The target is a DUF2059 domain-containing protein from Sphingomonadales.

Target sequence: MPSNEAIAQGQTPSPLASSTQVENPASLAKLALIRRFMKAIGLQDKLDTGSFLERYAVPGGPMWTISSGQTLSETLIGGFEKRMTALRDAYAQHRAEYQEAYENHLNWEFTEAELAEIVGFLERPVGQHYLDGRWRMAAYVGTNTEDLEARILAEAQANFRK

Starting minibinder: MSKPSKIIIIDVDKITLEEFIELYSKAMKTGDWAIVAEINGEDGDKKPPKDLKPKRDKKNGKRKPRYFFMGKEYDSIFEFLKAIVKELKKRR

Folding the sequences together gives this model.
């Protein structure tokens, strides 16, 4: 069976590919670019605070035992902030593991030159607008085309029944 | 044309946690609800229009509930509850 040596990935990692196999460590310059990238896309703020985990502290979520008869306001004052604090404190002990996981992946995913180009774009106002605009465009188009989607479905159903 | 959102007004000092969880669960299943929170029924702020339409979740495109408190819309249940906690603490 011919092996594609350009595919060189014919060297198969062990079946339990170790998380200790790190691609070449990032140079200091590349690591600086990785960190600027994470900041520019808003990821660093989430990692600094653990905000991506906050859904666990929402009332009715996994950190709650429902207490009969308490009002929402009593519950929020008496328990929401305590659960948020407990979650943030626990996360703080593991923050470095998340930081390392993202930094290691970015080091593997991009070259230093690619990161320099991407970061240079994302740090400009137009780059920030792009990040926000992509998201808003998807939301607006979905809303603006609901009637169109309904018409397409009706036409398809009519055609199918023929 | 999409139907307007169902506007549900809650008084955080009267609704129980259990009632709120049930309401939130229903709102999440349909995505057609707008939940408006008031403190002690005396918000005084502008209410959303009666013809308000559902919004879609940025991540998956599905309809999601809309959350209003003190004349401001919040993008998530978490930010909505945080705003309510902040105001409750301010008033106490």
């Amino acid at each position: 069976m011919p092996s594609n040596e350009a595919i060189a990935q014919g060297q198969t990692p062990s079946p339990l590919a170790s998380s200790t196999q790190v691609e070449n460590p990032a140079s200091l310059a590349k690591l600086a670019l990785i960190r600027r990238f994470m900041k520019a896309i808003g990821l660093q703020d989430k990692l600094d605070t653990g905000s991506f985990l906050e859904r666990y502290a929402v009332p009715g979520g996994p950190m709650w035992t429902i207490s009969s008869g308490q009002t929402l306001s009593e519950t929020l004052i008496g328990g929401f902030e305590k659960r948020m604090t407990a979650l943030r404190d626990a996360y703080a002990q593991h923050r470095a593991e998340y930081q390392e996981a993202y930094e290691n992946h970015l080091n593997w995913e991009f070259t230093e030159a690619e990161l320099a180009e991407i970061v240079g774009f994302l740090e400009r106002p137009v780059g920030q607008h792009y990040l926000d605009g992509r998201w808003r465009m998807a939301a607006y188009v979905g809303t603006n085309t609901e009637d169109l989607e309904a018409r397409i479905l009706a036409e398809a159903q009519a055609n199918f029944r023929k | 044309m999409s139907k307007p959102s169902k506007i549900i007004i809650i008084d955080v000092d009267k609704i129980t946690l259990e009632e709120f969880i049930e309401l939130y669960s229903k709102a999440m299943k349909t995505g057609d609800w707008a939940i408006v929170a008031e403190i002690n029924g005396e918000d005084g702020d502008k209410k959303p229009p009666k013809d308000l339409k559902p919004k879609r979740d940025k991540k998956n495109g599905k309809r999601k509930p809309r959350y209003f408190f003190m004349g401001k819309e919040y993008d998530s249940i978490f930010e909505f509850l945080k705003a309510i906690v902040k105001e409750l603490k301010k008033r106490r």

All structures and effects here are computed, by comparing predicted interfaces, and none is measured.

## Round 1: position 56

Does the binder edit Arg56→Tyr improve recognition of the target?

Result: Yes, predicted recognition improves, and the variant becomes the parent. In its loop, Arg56 lies against the target's Gly142 and forms a salt bridge with Glu146. Tyr56 instead rests on the target's Ala139 and Tyr140 and hydrogen-bonds to Thr143. Covering this partly nonpolar patch with a ring is probably worth more than the ion pair.

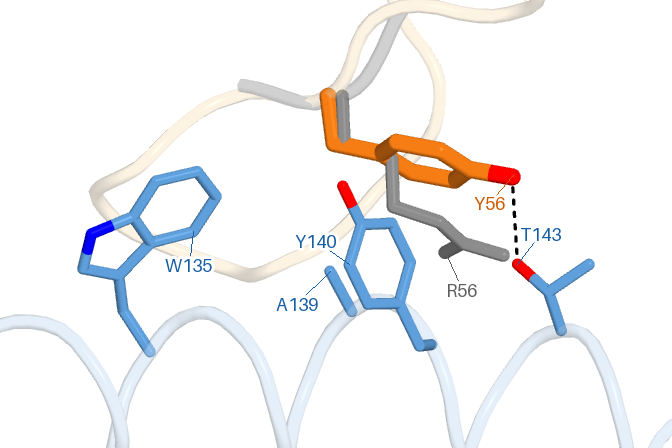
Arg56→Tyr, with the old side chain gray, the new one orange, and the target's Trp135, Ala139, Tyr140 and Thr143 blue. These views use one predicted model apiece and draw its polar contacts as dashes; some don't hold up in repeat predictions, and the text doesn't count them.

## Round 2: positions 25, 56 and 59

How do Ser25→Glu, Tyr56→Arg and Lys59→Arg affect the bound state?

Result: The modelled bound state is destabilised, so the parent stays. Arg56 regains the target's Glu146 but gives up Ala139, Tyr140 and Thr143. Arg59 reaches the target's Trp135 but puts positive charge near its Lys46. Position 25 makes no lasting contact either way. Given round 1, losing the tyrosine probably contributes.

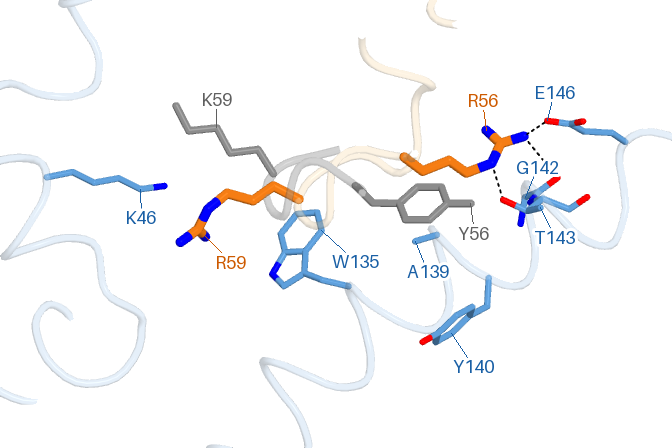
Tyr56→Arg and Lys59→Arg with the target's Lys46, Trp135, Tyr140 and Glu146.

## Round 3: positions 15 and 16

Do Ile15→Gln and Thr16→Leu strengthen binding?

Result: No, predicted binding weakens, and the pair is dropped. In the parent's loop, Ile15 holds the target's Leu72 through nonpolar contact and a backbone hydrogen bond, while Thr16 only grazes Gly69 through Leu72. The variant cannot be placed reliably, so its contacts are unknown. Polar glutamine may be a poor partner for leucine.

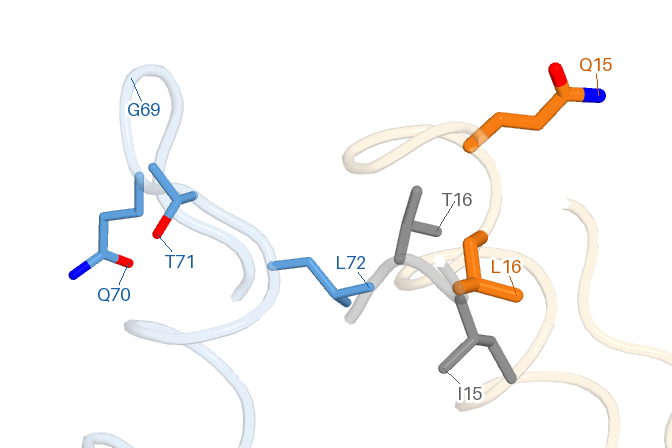
Ile15→Gln and Thr16→Leu beside the target's Gly69, Gln70, Thr71 and Leu72.

## Round 4: positions 18, 20 and 61

With Glu18→Val, Phe20→Ile and Gly61→Asn, would binding suffer?

Result: Yes, binding is expected to suffer, and the parent stands. On its first helix, Glu18 meets the target's Ile66 and Ser68, and Phe20 meets Leu72; its loop residue Gly61 just brushes the target's Ala139. The variant's placement is uncertain. Valine and isoleucine have less reach and branch close to the backbone, which could cost both contact and helix stability.

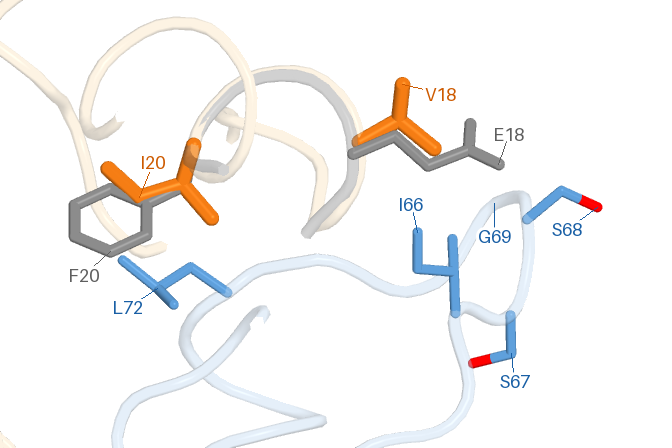
Glu18→Val and Phe20→Ile, overlaid on the parent's pose, near the target's Ile66, Ser68 and Leu72.

## Round 5: position 58

Is the Lys58→Phe variant an improvement over the parent?

Result: No, it is a predicted step backward and is discarded. Both loop side chains lie against the target's Trp135, so the ring finds no new partner, while the binder's Tyr56 loses the target's Tyr140. Phenylalanine may disturb that nearby fit where flexible lysine does not.

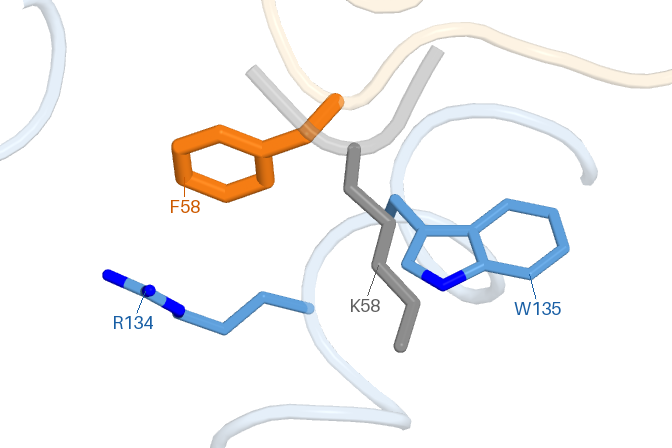
Lys58→Phe beside the target's Arg134 and Trp135.

## Round 6: positions 2, 89 and 92

Do Ser2→Ile, Lys89→Arg and Arg92→Lys improve recognition?

Result: No, computed recognition is essentially unaffected, and the parent is kept. Near the binder's start, Ile2 leans on the target's Thr143, which serine hardly reaches. On the second helix, Arg89 preserves lysine's salt bridge to the target's Glu81, while terminal Lys92 loosens contact with its Ile77. Charges are conserved, and small gains and losses may cancel.

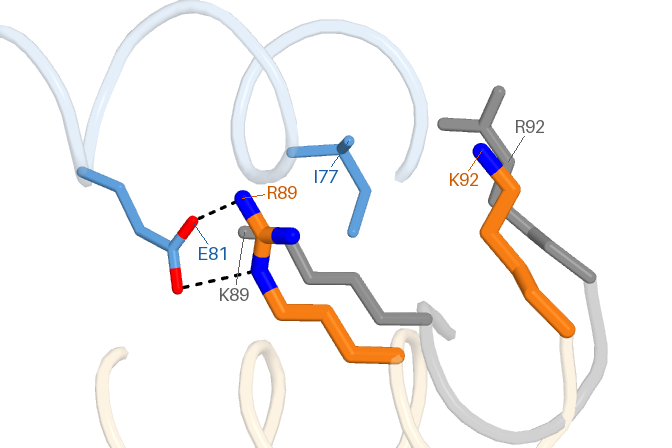
Lys89→Arg and Arg92→Lys with the target's Ile77 and Glu81.

## Round 7: positions 15, 20 and 88

What do Ile15→Ser, Phe20→Val and Leu88→Asn do to the bound state?

Result: The predicted bound state is greatly destabilised, and the edits are abandoned. In the parent, Ile15 and Phe20 cover the target's Leu72, and Leu88 on the second helix meets its Ser73 and Ile77. No dependable arrangement emerges for the variant. Smaller or polar replacements plausibly strip away this nonpolar cover, though their separate costs are unknown.

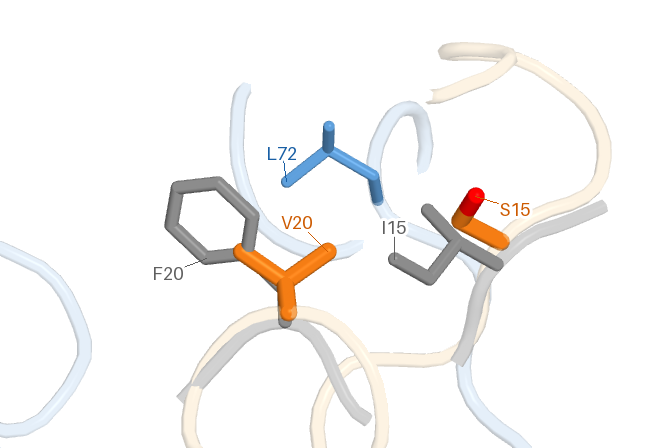
Ile15→Ser and Phe20→Val around the target's Leu72.

## Round 8: positions 21 and 82

Do Ile21→Tyr and Lys82→Glu strengthen binding?

Result: Yes, predicted binding strengthens, giving a new parent. On the first helix, Ile21 touches the target's Pro59, Gly60 and Ile66; Tyr21 spreads over its Val58, Gly60 and Gly61, and the binder's Phe20 picks up Pro59. Glycines leave backbone exposed, which may suit a flat ring. Glu82 has less contact with the target's Phe80 than lysine has, but removes a positive charge from the vicinity of its Arg88. Either edit could be responsible.

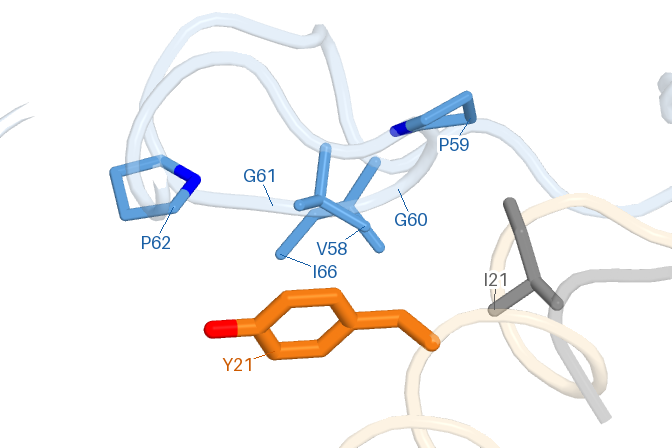
Ile21→Tyr against the target's Val58, Pro59, Gly60, Gly61 and Ile66.

## Round 9: position 85

If Val85→Thr were made, would binding suffer?

Result: No, it is predicted to hold steady, and the parent remains. On the second helix, Val85 contacts the target's Leu76 and Ile77, whereas Thr85 contacts Leu76 and Glu81. Threonine's similar shape probably lets it fill the same space.

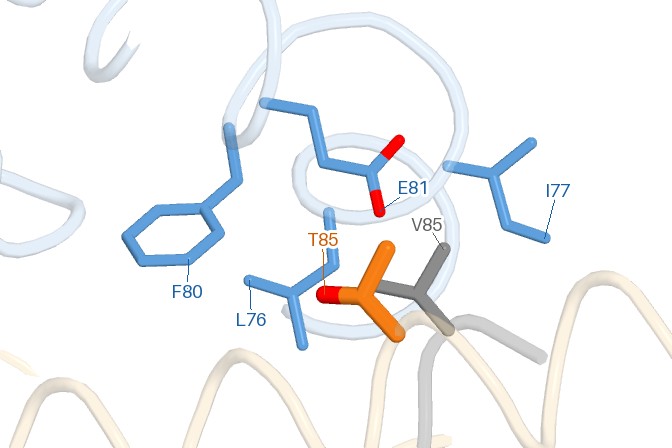
Val85→Thr with the target's Leu76, Ile77, Phe80 and Glu81.

## Round 10: position 61

Does the Gly61→Ile variant improve on the parent?

Result: No, it is on par in the prediction and is not adopted. The binder's Gly61 skims the target's Trp135, Arg136 and Ala139, while isoleucine settles against His129 and Arg136. These polar partners may offer a hydrophobic side chain little reward.

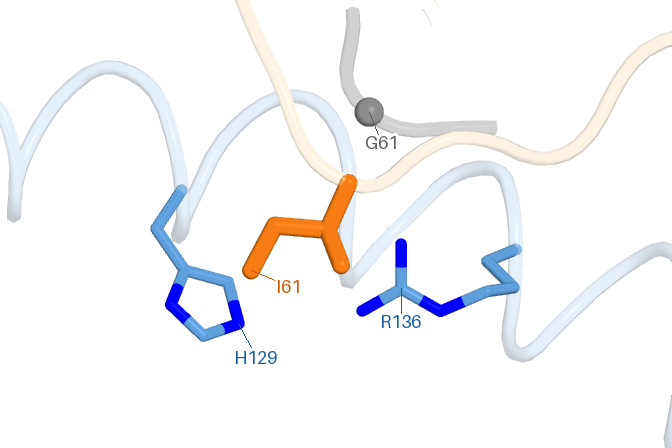
Gly61→Ile near the target's His129 and Arg136.

## Round 11: position 17

Does Leu17→Ile improve recognition?

Result: No, modelled recognition is about the same, so leucine stays. At the start of the first helix, isoleucine trades side-chain contact with the target's Trp64, Gln70 and Leu72 for Pro59 and Gly60. It keeps Thr75 and the backbone hydrogen bond to Gln70. Either isomer apparently supplies enough nonpolar bulk.

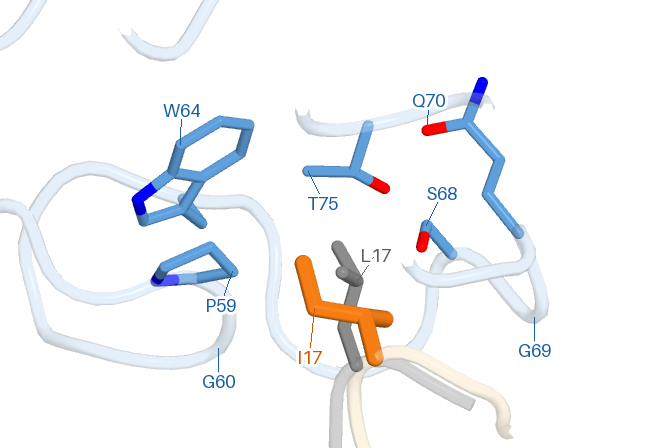
Leu17→Ile among the target's Pro59, Gly60, Trp64, Gln70 and Thr75.

## Round 12: positions 78, 82 and 92

How do Phe78→Ile, Glu82→Tyr and Arg92→Gln affect the bound state?

Result: The computed bound state is stabilised, and all three edits carry forward. On the second helix, Ile78 keeps the target's Glu54, Phe80 and Met84 but releases Val58. Where Glu82 scarcely reaches the target's Phe80, Tyr82 lies against Phe80 and Met84 and hydrogen-bonds to Arg88. Gln92 retains the target's Ile77. Tyrosine's ring and hydroxyl offer a plausible explanation, but that edit is not tested alone.

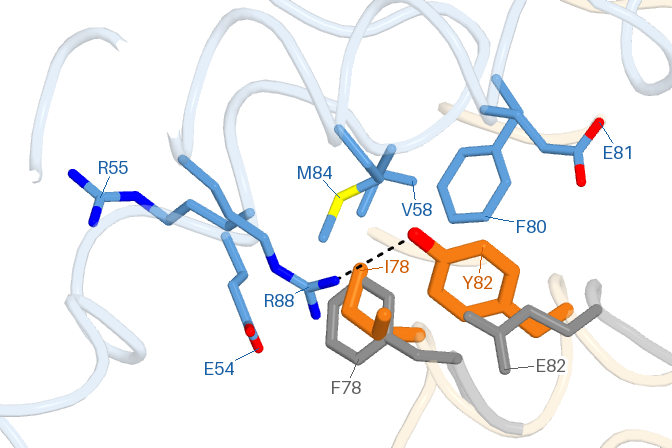
Phe78→Ile and Glu82→Tyr with the target's Glu54, Val58, Phe80, Met84 and Arg88.

## Round 13: positions 59, 61 and 85

Do Lys59→Glu, Gly61→Ser and Val85→Thr strengthen binding?

Result: Yes, binding is predicted to strengthen, and this becomes the parent. Glu59 still touches the target's Lys46, now without a like charge, so relieved repulsion may help. Ser61, like glycine, only grazes the target around Trp135 and Ala139. Thr85 keeps the target's Leu76 and Glu81, and that edit alone is neutral in round 9. The gain comes despite losing the binder's salt bridges to the target's Glu146 and Tyr56's hydrogen bond to Thr143.

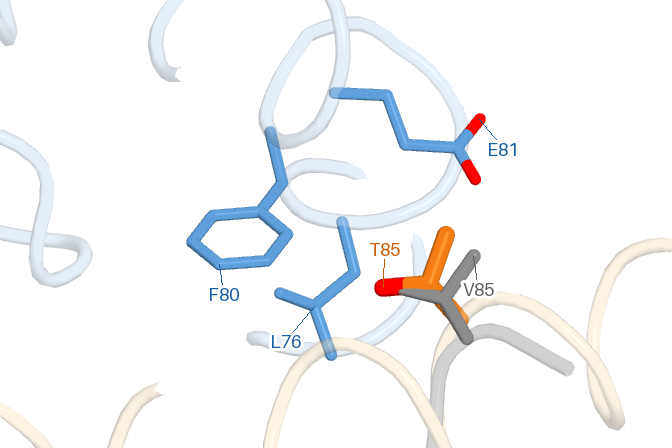
Val85→Thr beside the target's Leu76, Phe80 and Glu81.

## Round 14: positions 17, 62 and 78

Would binding suffer with Leu17→Val, Lys62→Glu and Ile78→Thr?

Result: Yes, predicted binding suffers, and the parent is retained. Shorter Val17 loses the target's Gly60 and Trp64. Thr78 gains a hydrogen bond to the target's Glu54 but leaves Phe80, and Glu62 gives up lysine's faint loop contact with Ala139. The binder's Phe20 and Tyr21 also slip off the target's Pro59. Reduced nonpolar contact probably outweighs the new polar interactions.

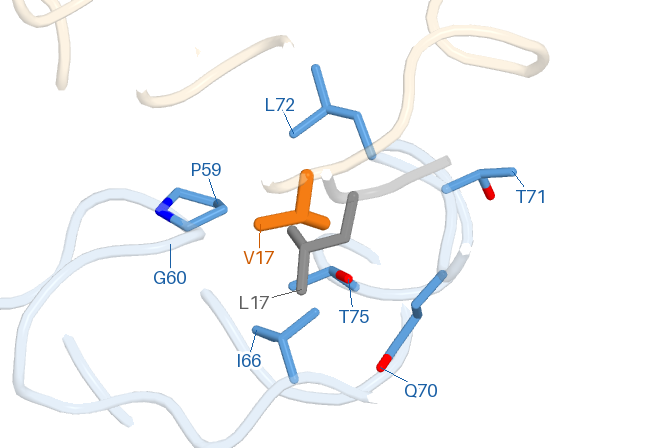
Leu17→Val with the target's Pro59, Gly60, Ile66, Gln70 and Thr75.

## Round 15: positions 20, 56 and 57

Is the variant with Phe20→Tyr, Tyr56→Asp and Asp57→Thr an improvement?

Result: No, it is a step backward in the prediction and is set aside. Tyr20 keeps the target's Pro59 and Leu72, but Asp56 leaves Trp135, Ala139 and Tyr140, merely brushing Arg136. Position 57 loses a marginal contact with Trp135, and the binder's Lys58 loses its salt bridge to the target's Asp132. Removing the ring at 56 is a likely contributor, consistent with rounds 1 and 2.

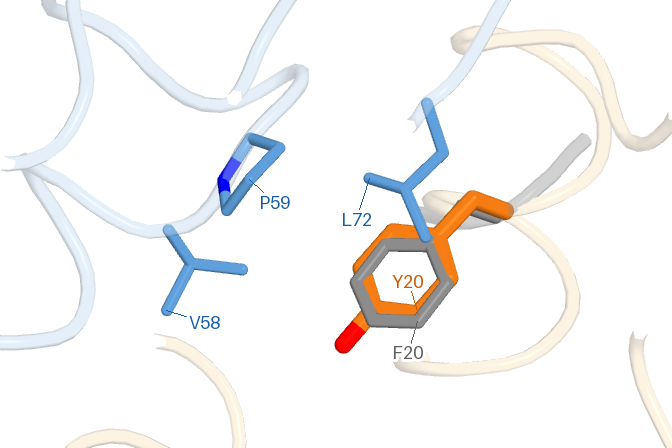
Phe20→Tyr near the target's Val58, Pro59 and Leu72.

## The final design

The best design comes from round 13. Its modelled interface is confident, and its predicted binding is far better than the start's. It carries Ile21→Tyr, Arg56→Tyr, Lys59→Glu, Gly61→Ser, Phe78→Ile, Lys82→Tyr, Val85→Thr and Arg92→Gln.

Final sequence: MSKPSKIIIIDVDKITLEEFYELYSKAMKTGDWAIVAEINGEDGDKKPPKDLKPKYDKENSKRKPRYFFMGKEYDSIIEFLYAITKELKKRQ

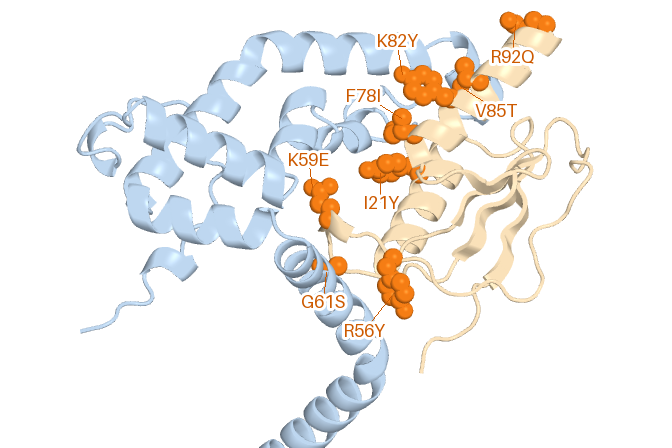
The final complex, with the target pale blue, the binder pale orange, and side chains that differ from the start as orange spheres.

## What the target wants

The predictions favor nonpolar cover supported by backbone hydrogen bonds, which run from the binder's Val12, Ile15 and Leu17 to the target's Ser73, Leu72 and Gln70. They favor Ile15 and Phe20 over the target's Leu72, leucine or isoleucine at 17, and Tyr21 across its Val58 to Gly61 loop.

On the binder's second helix, they favor hydrophobic side chains at 78, 81, 84 and 88, facing the target's Leu76, Ile77, Phe80 and Met84. Tyr82 can reach the target's Arg88, a positive residue at 89 pairs with its Glu81, and 85 accepts valine or threonine.

In the binder's long loop, the best-supported preference is Tyr56 against the target's Ala139 and Tyr140. The predictions also favor lysine over phenylalanine at 58, and glutamate at 59 beside the target's Lys46, while added bulk at 61 brings nothing.

They argue against charged replacements at 56, positive charge near the target's Lys46, and smaller or polar residues at 15, 17, 20, 78 and 88, although most of that evidence comes from combined edits.